Student: The target is a bacterial molybdopterin synthase sulfur carrier subunit.

Target sequence: MIKINIEAFAILRDFFGKEFLEYEVPEGTTAQELLKLIAESYPQSEQILNVTRVAHRDEYLSHDEVLIENGSYALIPPVSGG

Starting antibody Fv, with each chain numbered sequentially: VH: DVQLQESGPSLVKPSQTLSLTCSVTGDSVSRNDWSWIRKFPGNRLEYMGFVDILGIIYYNPSLKSRISITRDTSKNQYYLDLNSVTTEDTATYYCANLEKGYWGQGTLVTVSA VL: DIVLTQSPATLSVTPGNSVSLSCRASQSVIIFLHWYQQKSHESPRLLIKYASTLMSGIPSRFSGSGSGTDFTLSINSVETEDFGMYFCQQSLDELVTFGGGTKLEIK

Co-folded model of the target and the binder:
């Protein structure tokens, strides 16, 4: 298990009820798998998460990018709306 | 407590560059989406482009060869340059954060010889 | 481009009556559809974001509904200050687009 930090943007803040999340995920979890895990915790956000991108250090990740211990990840839904 | 204000010339000659500044107070230009929109005579709104929260810039393809959007985070400003203007570029220009619903007051730019 | 078609182009109403304004998208925008009011010589005012979320400070007589391609802005018991232009705007695509607008005017 690794610990990561999540920053939610735009409508995702409304669905989560907060701006920041802390998650523990298995080692080797990808950005796409992270979105699926979050959707399990917040089912109303699933349709939005399906069009959401994950960013780390001001760069968008590919969906198969592996997360790192203590990484900080931004969830960025479609632009201009958020 | 967030305010956006457009500034720049109200009259530009054809073939010149239209340059506008959006000054932002109460929020940071960094880590926000910031847009330029224009409204033509006759109430048609056209989205011109934006800088996203990562600083990546997107332009409306219809303007692609003529438009530049930049930002200066130290001044908390972002900018529009539109090159080679014609009278068809006459419009009211707005800066905006569309997600939060913040709009500047708009500035009318007339392109005339 | 995602085309937003608003109807009707003009809607005449007597104050006190209710109206519905339509916005149809050429392809699904999920809930990434927003409604604005713009009065003469003013900047657009965001009324509704994400199809149905009423913005703070907007009277409760305004409501939005729909998802996918068909969206409606409803105004219950129109007041004289409600006359003006109404635009829908989608934000799913990187190229944001606006509808052509509906003019709400006094009958």
């Amino acid at each position: 298990m690794i610990k990561i930090n999540i920053e939610a943007f735009a409508i995702l803040r409304d669905f989560f009820g907060k701006e920041f999340l802390e998650y523990e995920v298995p080692e080797g979890t990808t950005a796409q798998e992270l979105l699926k895990l979050i959707a399990e915790s917040y089912p109303q956000s699933e349709q939005i998460l399906n069009v959401t991108r994950v960013a780390h250090r001001d760069e968008y990740l590919s969906h198969d990018e592996v997360l790192i211990e203590n990484g900080s990840y931004a969830l960025i839904p479609p632009v201009s709306g958020g | 407590d967030v305010q956006l204000q457009e500034s720049g010339p109200s009259l530009v000659k054809p073939s010149q560059t239209l340059s506008l500044t959006c000054s932002v107070t109460g929020d940071s230009v960094s880590r926000n989406d910031w847009s330029w929109i224009r409204k033509f005579p006759g109430n048609r709104l056209e989205y011109m482009g934006f800088v996203d929260i990562l600083g990546i810039i997107y332009y409306n393809p219809s303007l692609k060869s003529r438009i530049s959007i930049t930002r200066d985070t130290s001044k908390n400003q972002y900018y529009l340059d539109l090159n080679s203007v014609t009278t068809e570029d006459t419009a009211t220009y707005y800066c905006a954060n569309l997600e939060k619903g913040y709009w500047g007051q708009g500035t009318l730019v007339t392109v005339s010889a | 481009d995602i085309v937003l078609t608003q109807s009707p182009a003009t809607l005449s109403v007597t104050p006190g009556n209710s109206v519905s304004l339509s916005c149809r998208a050429s392809q699904s925008v999920i809930i990434f559809l927003h409604w604005y009011q713009q009065k003469s010589h003013e900047s657009p005012r965001l009324l509704i974001k994400y199809a149905s979320t009423l913005m703070s400070g907007i009277p409760s007589r305004f409501s939005g509904s729909g998802s996918g391609t068909d969206f409606t802005l409803s105004i219950n018991s129109v007041e004289t200050e409600d006359f003006g232009m109404y635009f829908c705007q989608q934000s799913l695509d990187e190229l944001v687009t606006f509808g052509g607008g509906t003019k709400l005017e006094i009958k």

All structures and binding outcomes here are computational predictions, and none has been measured.

The first design combines heavy E99T and light L92F. Heavy Glu99 rests against target Ala10, and light Leu92 grazes target Pro78. How does it fare?

Tutor: It scores far below the starting reference. Heavy Thr99 only brushes target Ala10, Ser80 and Gly81, light Phe92 meets target Val51, and the pose shifts. The bulkier ring may force that shift, but neither mutation is tested alone.

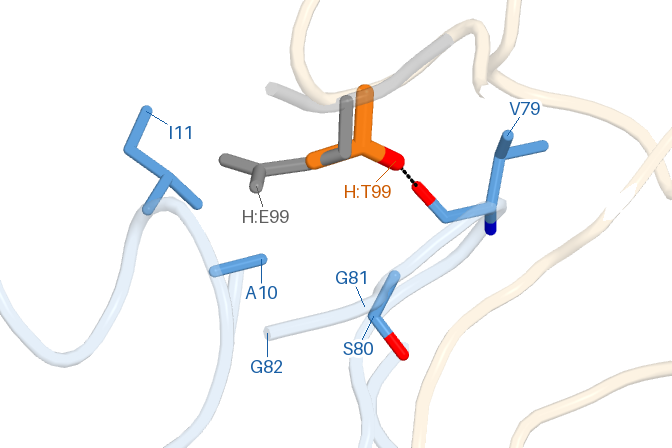
Heavy E99T near target Ala10, Ser80 and Gly81, with the old side chain gray, the new one orange and target residues blue. The close-ups each come from a single predicted structure, whose polar contacts are dashed; a bond that most other predictions lack is treated as absent in the text.

Student: What about light F32V? That CDR-L1 phenylalanine lies against target Ile48, Val51 and Pro78.

Tutor: It ranks worse. Valine keeps only target Pro78. Light Tyr50 picks up contacts nearby, but the smaller residue probably leaves this hydrophobic patch poorly covered.

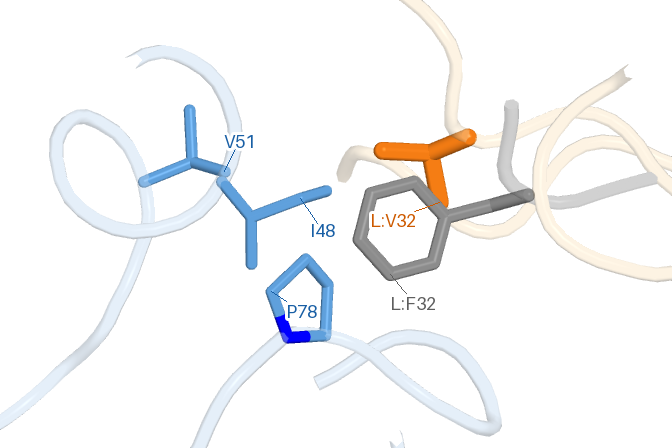
Light F32V with target Ile48, Val51 and Pro78.

Student: And heavy L98M, where the CDR-H3 leucine sits against target Ser80?

Tutor: It is predicted to be harmless, with no gain, so the reference stays. Methionine touches the serine more lightly, suggesting that a snug fit here matters little in this setting.

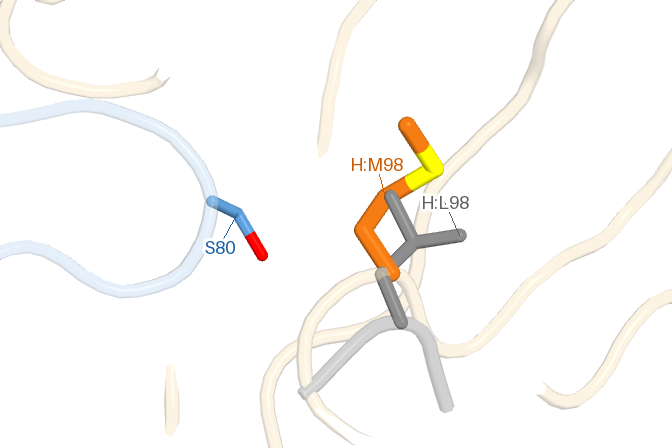
Heavy L98M beside target Ser80.

Student: In CDR-H2, heavy Asp52 hydrogen-bonds to target Tyr60, and heavy Leu54 contacts target Ala55, Asp58, Glu59, Tyr60 and Ile76. What do D52N and L54I do together?

Tutor: They are predicted to stabilize the complex, and this becomes the reference. Heavy Asn52 keeps the hydrogen bond, and heavy Ile54 keeps every contact except target Ala55. Removing a negative charge near target Asp58 and Glu59 may help, though the credit belongs to the pair.

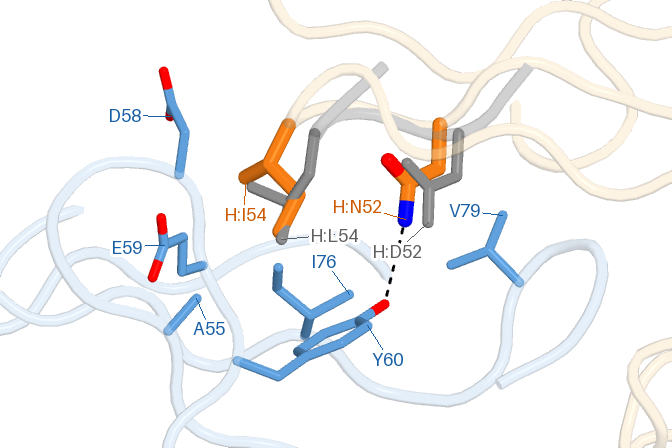
Heavy D52N and L54I with target Ala55, Asp58, Glu59, Tyr60 and Ile76.

Student: Heavy Asp33 in CDR-H1 now leans on target Val79. What happens with D33N?

Tutor: The design ranks about level and is not kept. The asparagine finds no lasting partner, while light Ser91 takes over from light Val96 against target Ser80. The charge seems dispensable here.

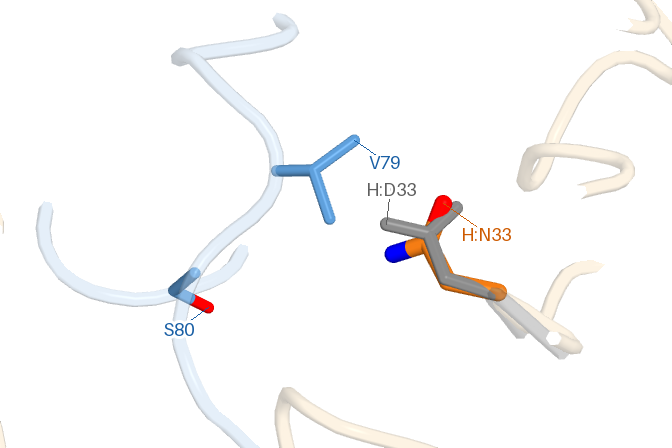
Heavy D33N near target Val79 and Ser80.

Student: Next come light I31D and D93I. Light Ile31 contacts target Ile48, and light Asp93 skims target Gly81 and Gly82.

Tutor: The pair is predicted to destabilize the complex greatly. Light Asp31 only grazes target Gln47, light Ile93 has no stable contact, and light Ile30 loses target Val51. A charge beside the hydrophobic patch is a plausible cause, but the second mutation may contribute.

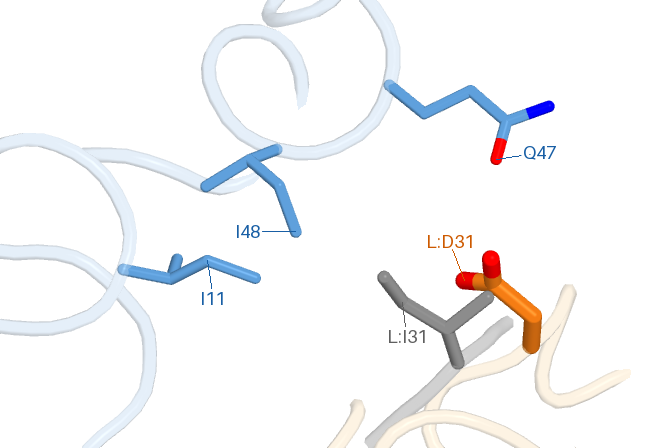
Light I31D with target Ile11, Gln47 and Ile48.

Student: How about light Y50V, S91Y and D93L? Light Tyr50 rests on target Ile11, light Ser91 brushes target Pro78 and Val79, and light Asp93 brushes target Gly81 and Gly82.

Tutor: This ranks far worse. The prediction does not settle on a reliable arrangement of the complex, so there are no new contacts to explain it.

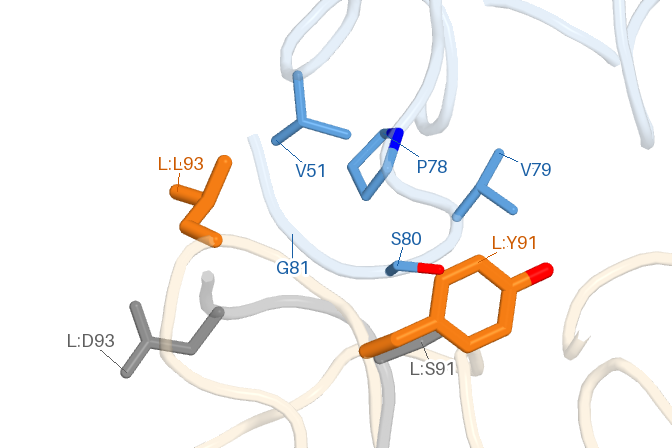
Light S91Y and D93L laid onto the earlier design's pose, with target Val51 and Pro78 through Gly81.

Student: Suppose light Y50V comes with heavy E99D instead. The tyrosine contacts target Ile11, and the glutamate contacts target Ala10 and Val79.

Tutor: That scores far below the reference. Both replacements keep their partners, and light Lys49 gains a salt bridge to target Asp14, but light Ile30 loses target Val51 and light Val96 loses target Ser80. Shorter side chains may seat the antibody differently, though I cannot separate their effects.

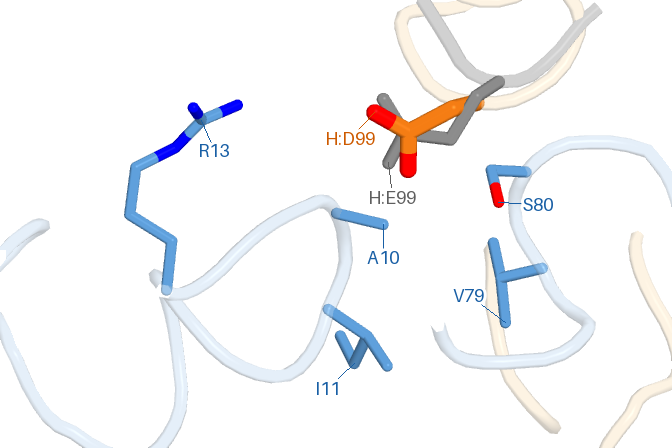
Heavy E99D with target Ala10, Ile11, Arg13, Val79 and Ser80.

Student: Light Leu95 in CDR-L3 has no consistent contact with the target. Does L95H matter?

Tutor: It is predicted to be harmful. Histidine makes no consistent contact either, yet light Ile30 and Leu92 both lose target Val51. The effect is presumably indirect, perhaps through the loop's shape.

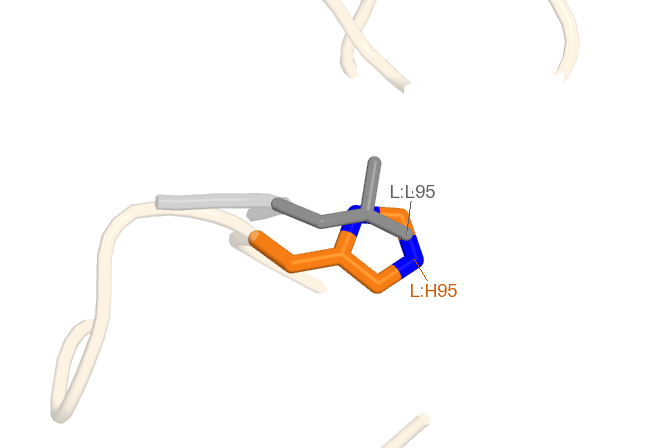
Light L95H, with no target residue close enough to be drawn.

Student: What about heavy I53K and I54V? Heavy Ile53 contacts target Phe9 and Ile76, and heavy Ile54 contacts target Asp58, Glu59, Tyr60 and Ile76.

Tutor: Together they rank far worse. Heavy Lys53 retains only target Phe9 and heavy Val54 only target Ile76, although heavy Ile56 reaches the two acidic residues. Adding charge and removing bulk probably both suit this largely hydrophobic surface poorly.

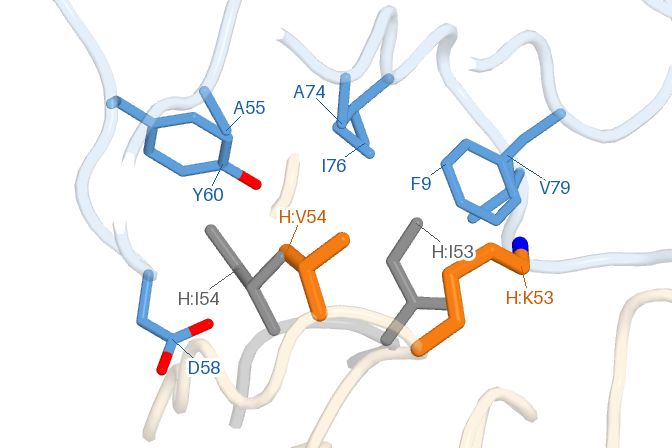
Heavy I53K and I54V with target Phe9, Asp58, Tyr60 and Ile76.

Student: Now take heavy D33M and N52V with light V96T. Heavy Asp33 touches target Val79, heavy Asn52 hydrogen-bonds to target Tyr60, and light Val96 touches target Ser80.

Tutor: The predicted effect is strongly destabilizing. Heavy Met33 spreads over target Val79 to Gly81, and light Thr96 meets target Gly81. Heavy Val52 cannot make the side-chain hydrogen bond, and heavy Ile54 also loses target Tyr60. Losing hold of that tyrosine may be the main cost, but all three changed at once.

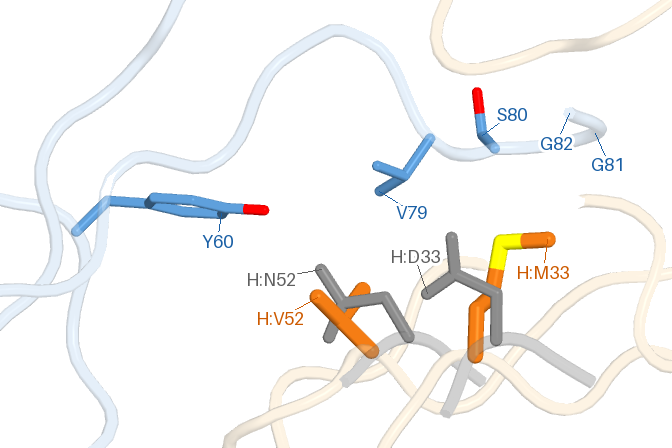
Heavy D33M and N52V with target Tyr60 and Val79 through Gly82.

Student: Light Glu94 lies against target Gly81. What does E94D do?

Tutor: It scores about the same, so the reference is unchanged. The aspartate forms a salt bridge with target Arg53. Such pairs often give little net benefit, because both charges must shed some water.

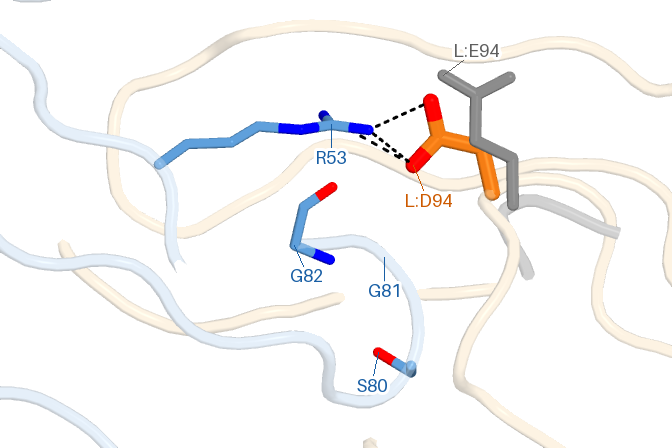
Light E94D with target Arg53 and Ser80 through Gly82.

Student: What if heavy D33N, heavy L98M and light E94D are combined? The old residues touch target Val79, Ser80 (lightly) and Gly81, respectively.

Tutor: The combination scores above the reference and replaces it, although each mutation was neutral alone. Heavy Asn33 hydrogen-bonds to the backbone of target Gly82, and light Asp94 pairs with target Arg53. The backbones of heavy Met98 and Glu99 bond to target Ser80, and heavy Tyr47 bonds to the backbone of target Gly81. Together the mutations seem to let the target's C-terminal tail settle among polar partners.

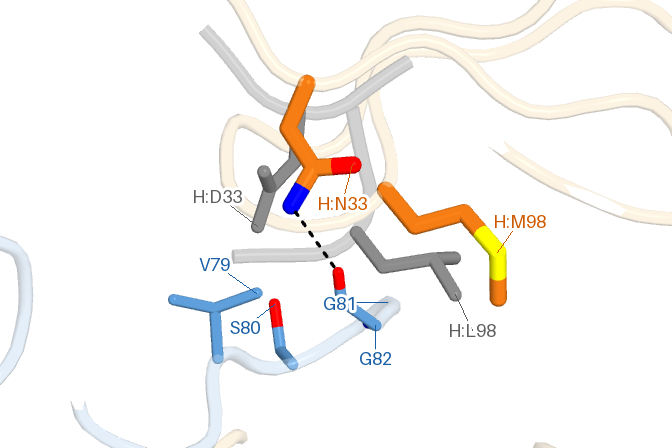
Heavy D33N and L98M with target Val79 through Gly82.

Student: In that design, light Val96 just brushes target Gly81 and Gly82. How does V96N fare?

Tutor: It is predicted to be helpful and is carried forward. Light Asn96 hydrogen-bonds to the backbone of target Gly81. The tail's bonds to heavy Asn33, Tyr47 and Met98 disappear, while heavy Asn52 gains one to the backbone of target Gly82, and heavy Arg31 gains a salt bridge to target Asp58. Glycine offers only backbone, so an amide is probably a better partner than valine.

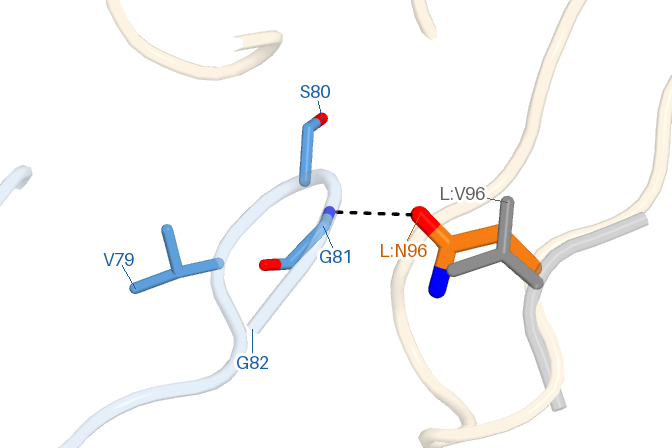
Light V96N with target Val79 through Gly82.

Student: Then consider heavy I54L with light N96G. The isoleucine contacts target Asp58 and Tyr60, and the asparagine bonds to target Gly81.

Tutor: It ranks far worse. Heavy Leu54 adds target Ala55 and Ile76, but light Gly96 merely grazes target Ser80. The pose shifts, and heavy Phe50 and Asn52 lose target Gly82. Removing the amide likely loosens the tail, though its effect is not isolated.

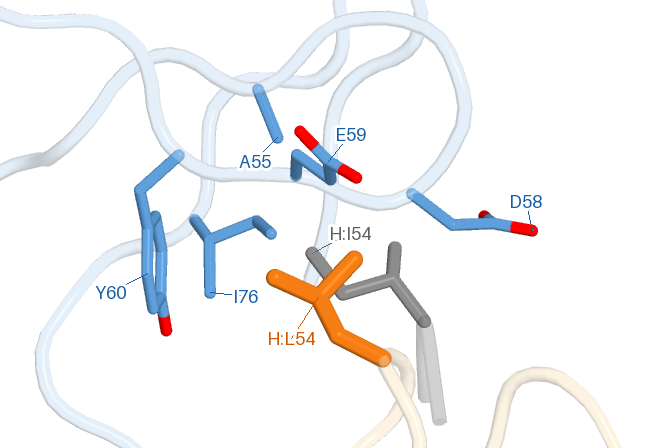
Heavy I54L with target Ala55, Asp58, Glu59, Tyr60 and Ile76.

Student: And light Q89T with S91Y? Light Gln89 hydrogen-bonds to target Ser80, and light Ser91 sits against the same residue.

Tutor: This scores below the reference. Light Tyr91 covers target Pro78 to Ser80, but light Thr89 has no lasting contact, and light His34 also loses its bond to target Ser80. Broader contact apparently does not make up for those hydrogen bonds.

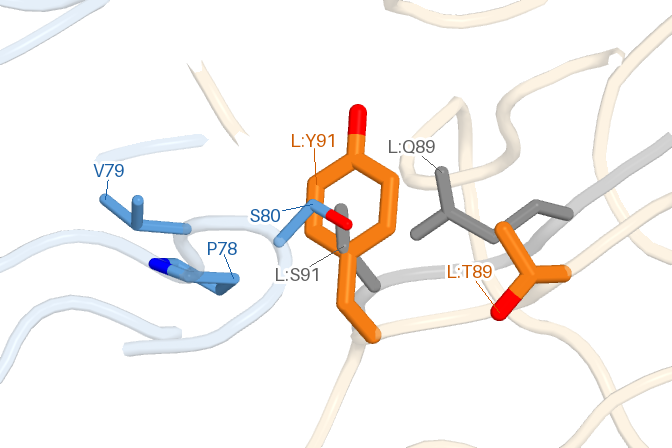
Light Q89T and S91Y with target Pro78, Val79 and Ser80.

Student: What about heavy N33D with light F32L and N96H? Heavy Asn33 skims target Val79, Gly81 and Gly82. Light Phe32 covers target Ile48, Val51 and Pro78, and light Asn96 bonds to target Gly81.

Tutor: The set is predicted to be very harmful. Heavy Asp33 rests on target Val79, light Leu32 misses target Val51, and light His96 only grazes target Val79. Light His34 picks up a bond to target Gly81, but heavy Phe50 and Asn52 release the terminal glycines. Both the hydrophobic patch and the tail may be held less well.

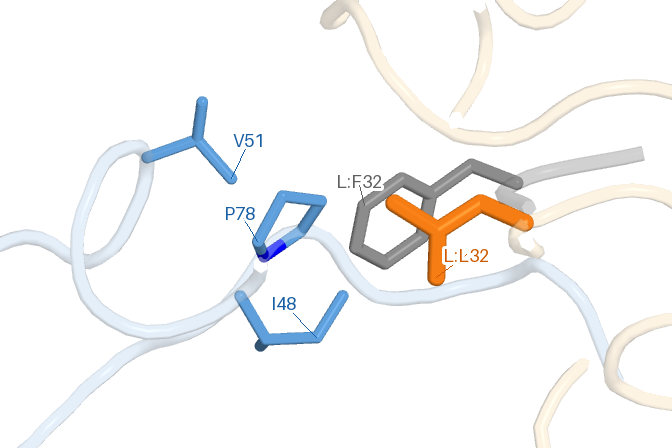
Light F32L with target Ile48, Val51 and Pro78.

Student: Which design is best overall?

Tutor: The one carrying heavy D33N, D52N, L54I and L98M with light E94D and V96N. It ranks far better than the start, and its interface is predicted with confidence.

Its sequence is: VH: DVQLQESGPSLVKPSQTLSLTCSVTGDSVSRNNWSWIRKFPGNRLEYMGFVNIIGIIYYNPSLKSRISITRDTSKNQYYLDLNSVTTEDTATYYCANMEKGYWGQGTLVTVSA VL: DIVLTQSPATLSVTPGNSVSLSCRASQSVIIFLHWYQQKSHESPRLLIKYASTLMSGIPSRFSGSGSGTDFTLSINSVETEDFGMYFCQQSLDDLNTFGGGTKLEIK

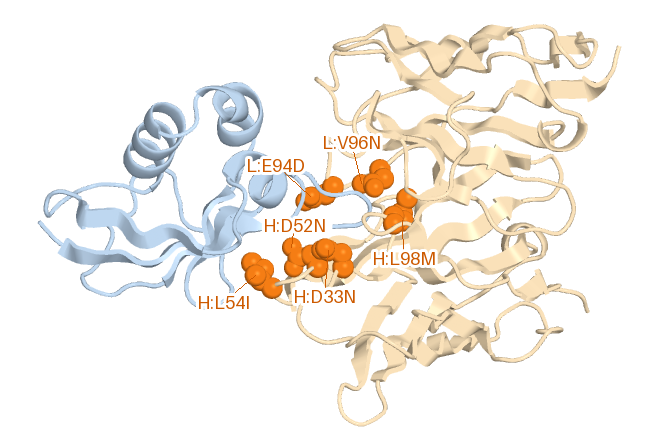
The whole final complex, with the target pale blue, the binder pale orange and side chains that differ from the start as orange spheres.

Student: So what does this target want from a binder?

Tutor: The predictions favor polar partners for its Ser80, Gly81 and Gly82 tail: light His34 and Gln89 for the serine, and light Asn96 and heavy Asn52 for the glycine backbones, with heavy Tyr47 and Phe50 alongside. Light Asn96 has the clearest support, since it helps as a single mutation.

They also favor sizeable hydrophobic side chains on either side. Light Ile30, Ile31, Phe32, Tyr50 and Leu92 cover the surface around target Ile11, Ile48, Val51 and Pro78, where phenylalanine at light 32 outranks valine. Heavy Ile53, Ile54 and Ile56 cover target Phe9 and Tyr60, and heavy Asn52 hydrogen-bonds to that tyrosine.

Charges suit oppositely charged partners: heavy Arg31 meets target Glu7 and Asp58, and light Asp94 meets target Arg53, though that last pairing seems to pay only alongside heavy Asn33 and Met98.

The predictions disfavor shrinking the aromatic residues, putting charges at light 31 or heavy 53, and trading the tail's hydrogen bonds for bulk, although most of that evidence comes from combined mutations. Even light Leu95, which makes no steady contact, appears best left alone.